Designing a minibinder for a DUF4258 protein

The target is a DUF4258 domain-containing protein from Planctomycetia, possibly a single domain of it: MMPYFTFLWTPENEQHIAEHGITKEEFEEVVMNPGERATSRSTGLPAVFGETSTGKFIFCVYEPLDDLMVLPVTAYEVE

The starting design is a 68-residue minibinder: DDAGLSPDERGARMRRNVRDLYQSLIRGEPPSAETMRYFRSSPKNRALYRLVVRAAAGRLRQMARAAQ

Predicted structure:
């Protein structure tokens, strides 16, 4: 069962992720249905790994604002 | 205001202020003067303020429905 999250997208974080070739839809998909949980070493924030329905394996970092609200921070494709 | 901050430090500052504003709004508490100064400091941050307010309002409506 997927957790229900709401995402606070801003022009800045959407553009930042798009510069890495990742759409907000791909980010949301992986955060809501993660493969593995992790912690970002550079920020200490929660992070997840997962495969998108588009065939990418990505790492997503987010700031939890409460139990259901998430501020996307960064994401990138992992080999 | 962001003078001398690295990109990581600017990002951390933004995230702290977004979280602090959001949580104040959810709790029904006034945001701190420091937080409000951040959001008034530029047109970009004023636009971000409005996005955070909209997010908090939506979350409060969701919480009110779940409590019924």
């Amino acid at each position: 069962m997927m957790p229900y999250f709401t995402f606070l997208w801003t022009p800045e974080n959407e553009q930042h992720i798009a510069e890495h070739g990742i759409t907000k839809e791909e980010f949301e998909e992986v955060v809501m249905n993660p493969g593995e949980r992790a912690t970002s070493r550079s920020t200490g924030l929660p992070a997840v790994f997962g495969e998108t329905s588009t065939g990418k394996f990505i790492f997503c970092v987010y700031e939890p604002l409460d139990d259901l609200m998430v501020l996307p921070v960064t994401a990138y494709e992992v080999e | 205001d962001d003078a001398g901050l690295s990109p990581d430090e600017r990002g951390a500052r933004m995230r702290r202020n977004v979280r602090d504003l959001y949580q104040s709004l959810i709790r029904g508490e006034p945001p701190s003067a420091e937080t409000m100064r951040y959001f008034r400091s530029s047109p970009k941050n004023r636009a971000l303020y409005r996005l955070v307010v909209r997010a908090a309002a939506g979350r409060l409506r969701q919480m009110a429905r779940a409590a019924q």

The target site is mostly strands and loops, with hydrophobic Leu8, Leu65, Met69 and Leu71 near acidic Glu12, Glu63, Asp66 and Asp67. The binder meets it with helices 1 and 3. All structures and binding effects here are computed predictions, not experimental measurements. Each step makes replacements in the binder and compares the result with the running best.

Does Gln62→Met make the binder–target association less stable?

Prediction: No, stability is about the same. Gln62, in helix 3, has no consistent contact with the target, and methionine only grazes target Leu68. The starting design remains the running best.

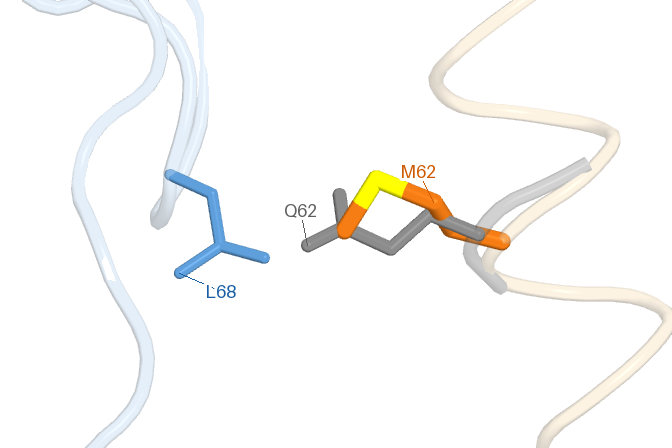
Gln62→Met near target Leu68, with the old side chain gray, the new one orange and the target blue. Here and below, any dashes link polar atoms that lie close in one sampled model; the text goes by what most predictions agree on, which may be fewer bonds.

Is Leu51→Ile/Arg59→Glu a gain-of-affinity change?

Prediction: No, it reduces modelled affinity. In helix 3, Leu51 rests against target Thr10, while Arg59 forms salt bridges with target Asp66 and Asp67. The variant cannot be placed reliably and is dropped. Glutamate probably repels the aspartates, though the two replacements are not tested separately.

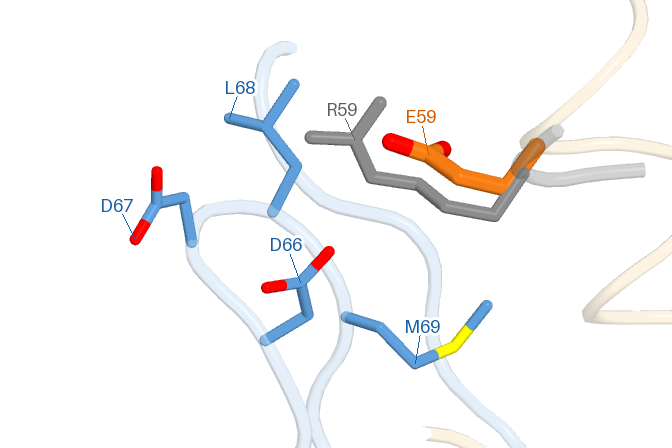
Arg59→Glu with target Asp66, Asp67, Leu68 and Met69.

How does Leu48→Ile/Ala55→Ile alter the interaction with the target?

Prediction: The interaction is diminished. Also in helix 3, Leu48 brushes target Thr10, and Ala55 sits against target Leu8 and Met69. With two isoleucines, the binding geometry becomes uncertain. Their branching near the backbone may suit this helix poorly, and neither is kept.

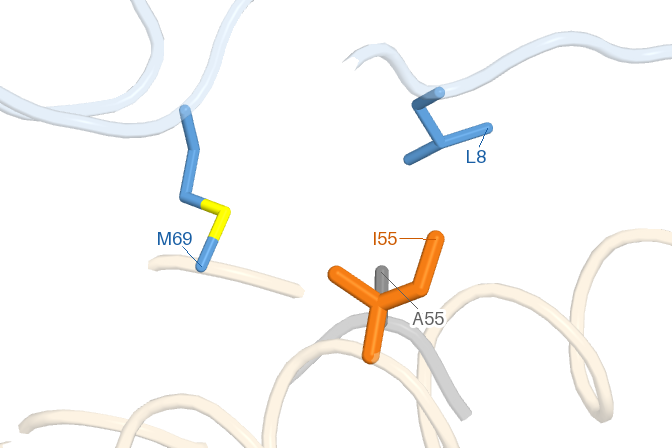
Ala55→Ile with target Leu8 and Met69.

How does Met14→Glu/Ala55→Lys change binding?

Prediction: It boosts computed binding. In helix 1, Met14 only skims target Leu71, whereas Glu14 hydrogen-bonds to target Thr10 and lies against target Glu12 despite their like charges. Lys55 keeps alanine's contacts with target Leu8 and Met69 and adds a hydrogen bond to the backbone of target Phe7. Lysine suits such a spot because its hydrocarbon stem can cover hydrophobic surface while its tip donates a hydrogen bond.

Other contacts shift too. Binder Val18 trades target Leu65 for Leu8, binder Leu48 settles onto target Thr10, and binder Arg15 loses both target Leu45 and its salt bridge to target Glu63. Either replacement could drive the gain, and both enter the running best.

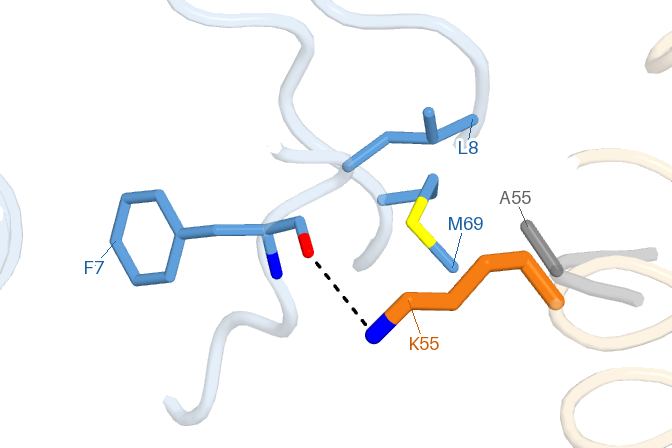
Ala55→Lys with target Phe7, Leu8 and Met69.

Does Glu14→Lys/Tyr22→Leu make this a better binder?

Prediction: No, a far worse one, with no dependable placement on the target. Tyr22, in helix 1, lies against target Leu65, Asp66 and Met69 and hydrogen-bonds to that aspartate. Leucine has neither its ring nor its hydroxyl, and lysine may forfeit Glu14's bond to target Thr10. Either loss could matter, and the running best stands.

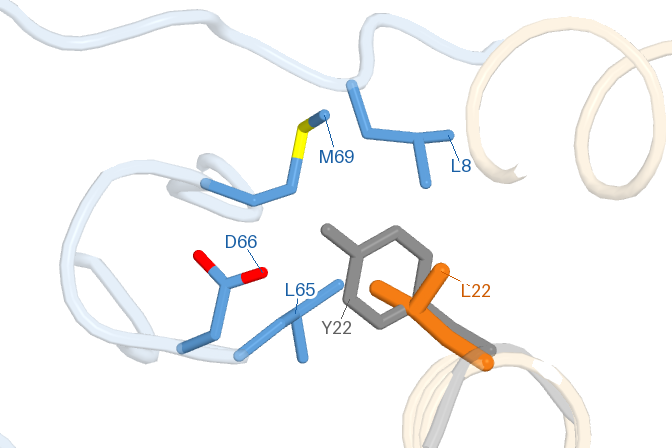
Tyr22→Leu, overlaid on the earlier design's pose, with target Leu8, Leu65, Asp66 and Met69.

Does binding rise after Arg15→Phe?

Prediction: No, it falls sharply. Arg15, in helix 1, lies across target Leu71 and Val73, and no convincing complex emerges with phenylalanine. Although those partners are hydrophobic, a rigid ring may fit less well than a flexible chain, and positive charge may help near this acidic site. Arginine stays.

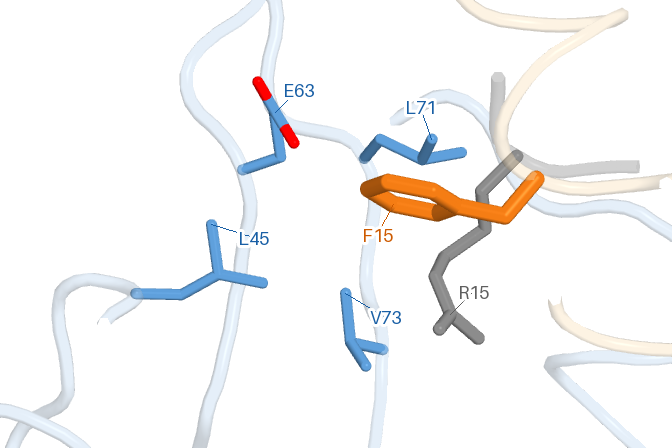
Arg15→Phe with target Leu45, Glu63, Leu71 and Val73.

Does Gln23→Phe make the association less stable?

Prediction: Yes, it becomes less stable. Gln23, in helix 1, hydrogen-bonds to the backbone of target Leu65. Phenylalanine leans on the same leucine but cannot make that bond, and binder Lys55 loses contact with target Met69. The new packing apparently fails to cover these losses, so glutamine is retained.

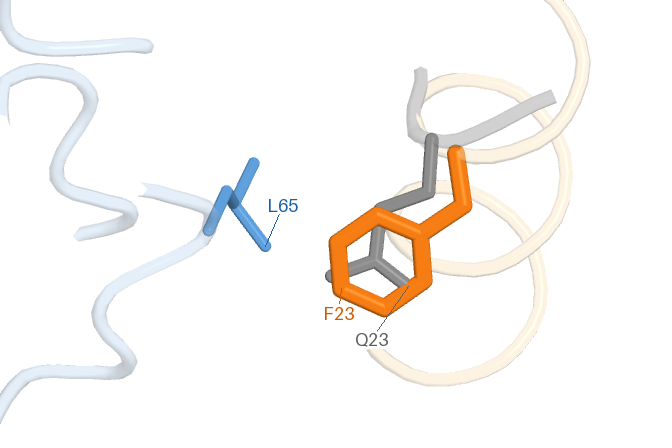
Gln23→Phe with target Leu65.

Is Arg59→Lys a gain-of-affinity replacement?

Prediction: No, it greatly reduces expected affinity. Arg59 pairs with target Asp66 and Asp67 and rests on target Leu68, while the lysine variant has no reliable bound arrangement and is discarded. Charge alone seems insufficient: arginine's longer reach and broad guanidinium group are probably what let it engage both aspartates.

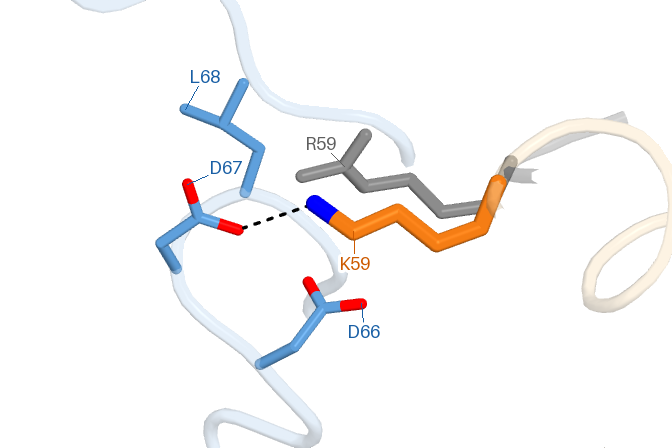
Arg59→Lys with target Asp66, Asp67 and Leu68.

How does Arg59→Asn alter the interaction?

Prediction: It is greatly diminished, and the binder's placement is again uncertain. Asparagine is short and neutral, so it cannot replace the salt bridges to the target's acidic loop. Together with the lysine result, this suggests that both shape and charge matter. The running best keeps Arg59.

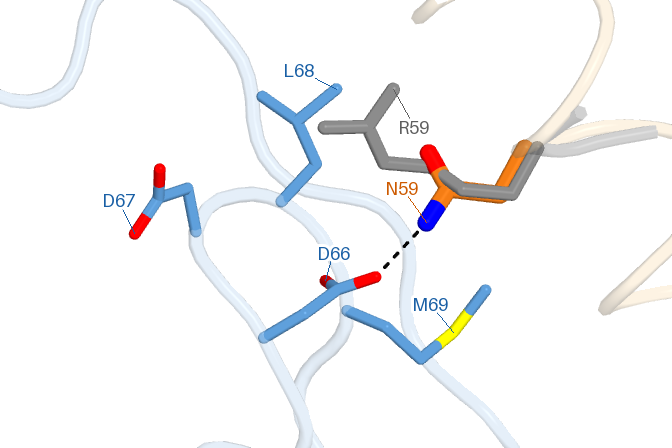
Arg59→Asn with target Asp66, Asp67, Leu68 and Met69.

What does Val18→Met/Tyr22→Pro do to binding?

Prediction: It severely erodes binding, leaving no trustworthy complex. Val18, in helix 1, fits against target Leu8 and Leu71, where methionine may be too long. Proline removes the ring and hydroxyl that engage the target's loop at Leu65 and Asp66, and it tends to break helices. This step cannot separate those effects, and the pair is dropped.

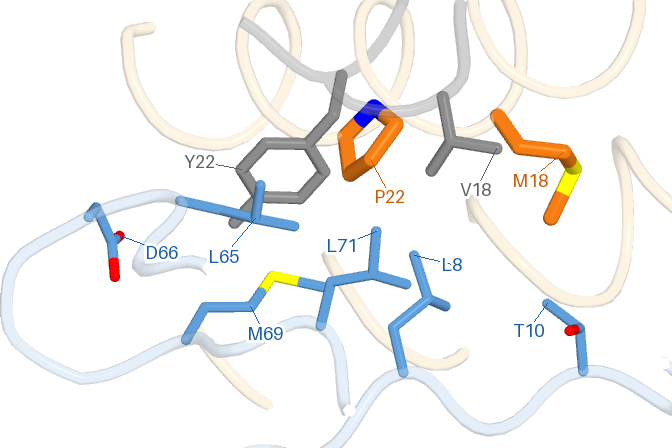
Val18→Met/Tyr22→Pro with target Leu8, Leu65, Asp66, Met69 and Leu71.

Does Glu14→Lys/Lys55→Trp make this a better binder?

Prediction: No, a much worse one. This step replaces the side chains that hydrogen-bond to target Thr10 and the backbone of target Phe7, and tryptophan may also crowd target Leu8 and Met69. Without a credible bound structure, the cause stays open. The running best is unchanged.

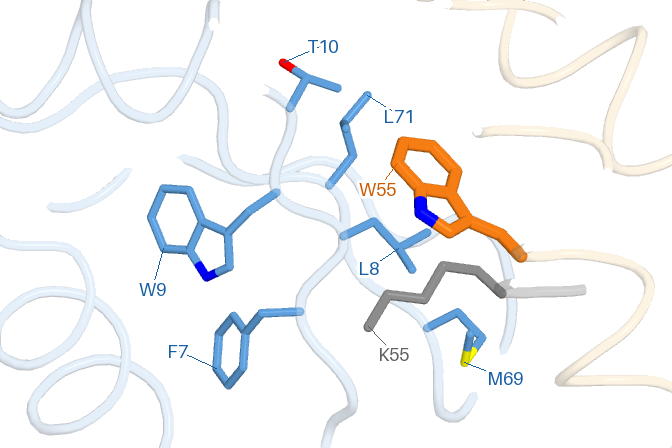
Lys55→Trp with target Phe7, Leu8, Trp9, Thr10, Met69 and Leu71.

Does binding rise after Glu14→Ala/Val18→Ala?

Prediction: No, it falls steeply, and the binder finds no clear position. Alanine cannot make Glu14's hydrogen bond to target Thr10, and it offers less surface than Val18 to target Leu8 and Leu71. Since alanine favors helices, lost contacts are a likelier cause than a damaged fold. Neither replacement is kept.

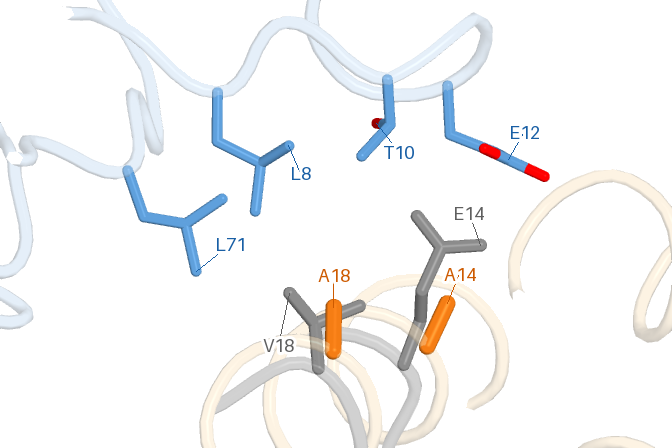
Glu14→Ala/Val18→Ala with target Leu8, Thr10, Glu12 and Leu71.

Does Arg40→Met make the association less stable?

Prediction: No, it becomes more stable. Position 40 is in helix 2, where neither side chain makes a lasting contact with the target, so the contacts do not explain the gain. Met40 joins the running best.

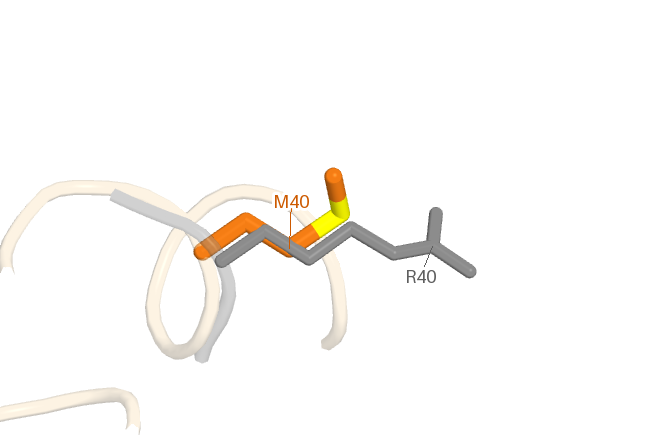
Arg40→Met, with no target residue close enough to draw.

Is Glu14→Arg/Arg15→Lys a gain-of-affinity change?

Prediction: No, it reduces modelled affinity by a wide margin. Beforehand, Glu14 engages target Thr10 and Glu12, and Arg15 covers target Leu71 and Val73. The variant cannot be positioned with confidence and is set aside. Either replacement may be responsible, but adding positive charge near an acidic target is evidently no guarantee of improvement.

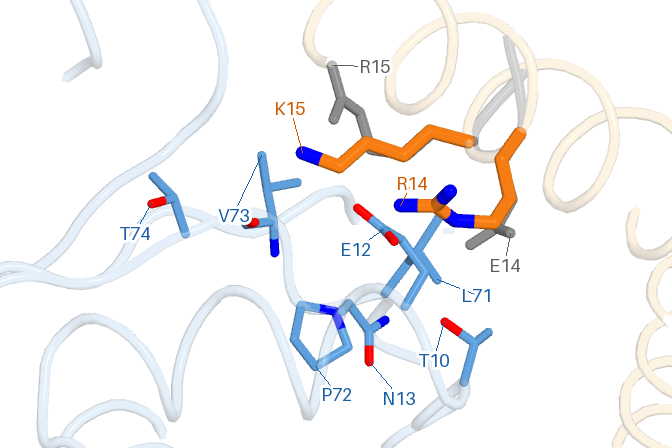
Glu14→Arg/Arg15→Lys, overlaid on the earlier design's pose, with target Thr10, Glu12, Leu71 and Val73.

How does Gly11→Ala/Arg46→Ala alter the interaction?

Prediction: The interaction is enhanced. Gly11, in helix 1, has no regular target partner, and Ala11 only just reaches target Glu12. Position 46, in helix 3, makes no sustained contact before or after. Replacing glycine may steady helix 1, but the contacts explain little and neither replacement can take sole credit. Both are carried forward.

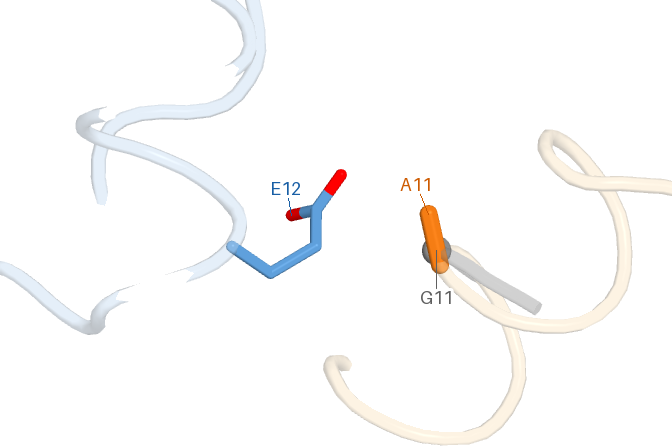
Gly11→Ala with target Glu12.

How does Ile26→Glu change binding?

Prediction: It erodes binding badly. Ile26, in helix 1, makes only glancing contact with target Asp66, whereas glutamate presses a negative charge against it. Binder Val18 also loses target Leu8, although binder Leu51 picks up that leucine and binder Glu14 gains packing against target Glu12. Repulsion at the acidic loop is the likely cause, and Ile26 stays.

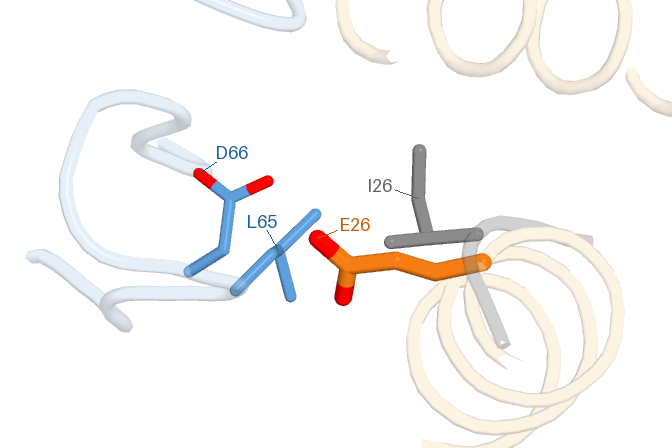
Ile26→Glu with target Leu65 and Asp66.

The best design overall carries Gly11→Ala/Met14→Glu/Arg40→Met/Arg46→Ala/Ala55→Lys. It is predicted to bind far better than the start, with a confidently modelled interface.

Its sequence is: DDAGLSPDERAARERRNVRDLYQSLIRGEPPSAETMRYFMSSPKNAALYRLVVRKAAGRLRQMARAAQ

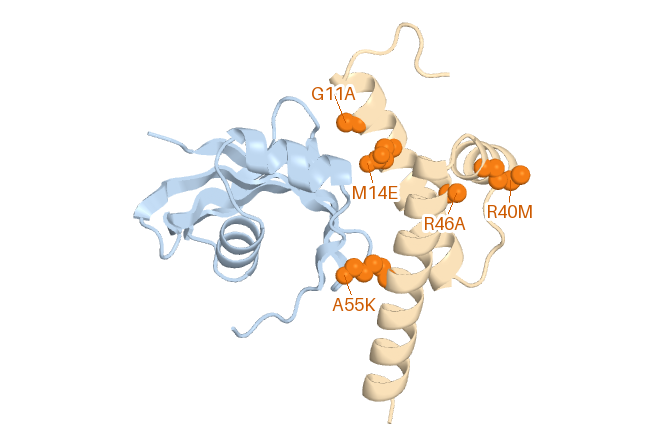
The final complex, with the target pale blue, the binder pale orange and side chains that differ from the start as orange spheres.

The predictions favor a binder that grips the target's acidic loop with specific polar groups: Arg59 for target Asp66 and Asp67, Tyr22 for target Asp66, and Gln23 for the backbone of target Leu65. Binder Arg19 adds a salt bridge to target Glu63, though no step tests it.

Across the strands, they favor compact Val18 on target Leu8 and Leu71, flanked by long, flexible side chains: Arg15 over target Leu71 and Val73, and Lys55 reaching the backbone of target Phe7. Target Thr10 takes a hydrogen bond from binder Glu14 and packing from binder Leu48 and Leu51. Outside the main contacts, Met40 and the Ala11/Ala46 pair are also favored in the binder.

The interface evidence is clearest for binder Arg15, Gln23 and Arg59, each tested alone. The predictions argue against phenylalanine at 15 or 23, against even the conservative lysine at 59, and against an acidic side chain at 26, next to target Asp66.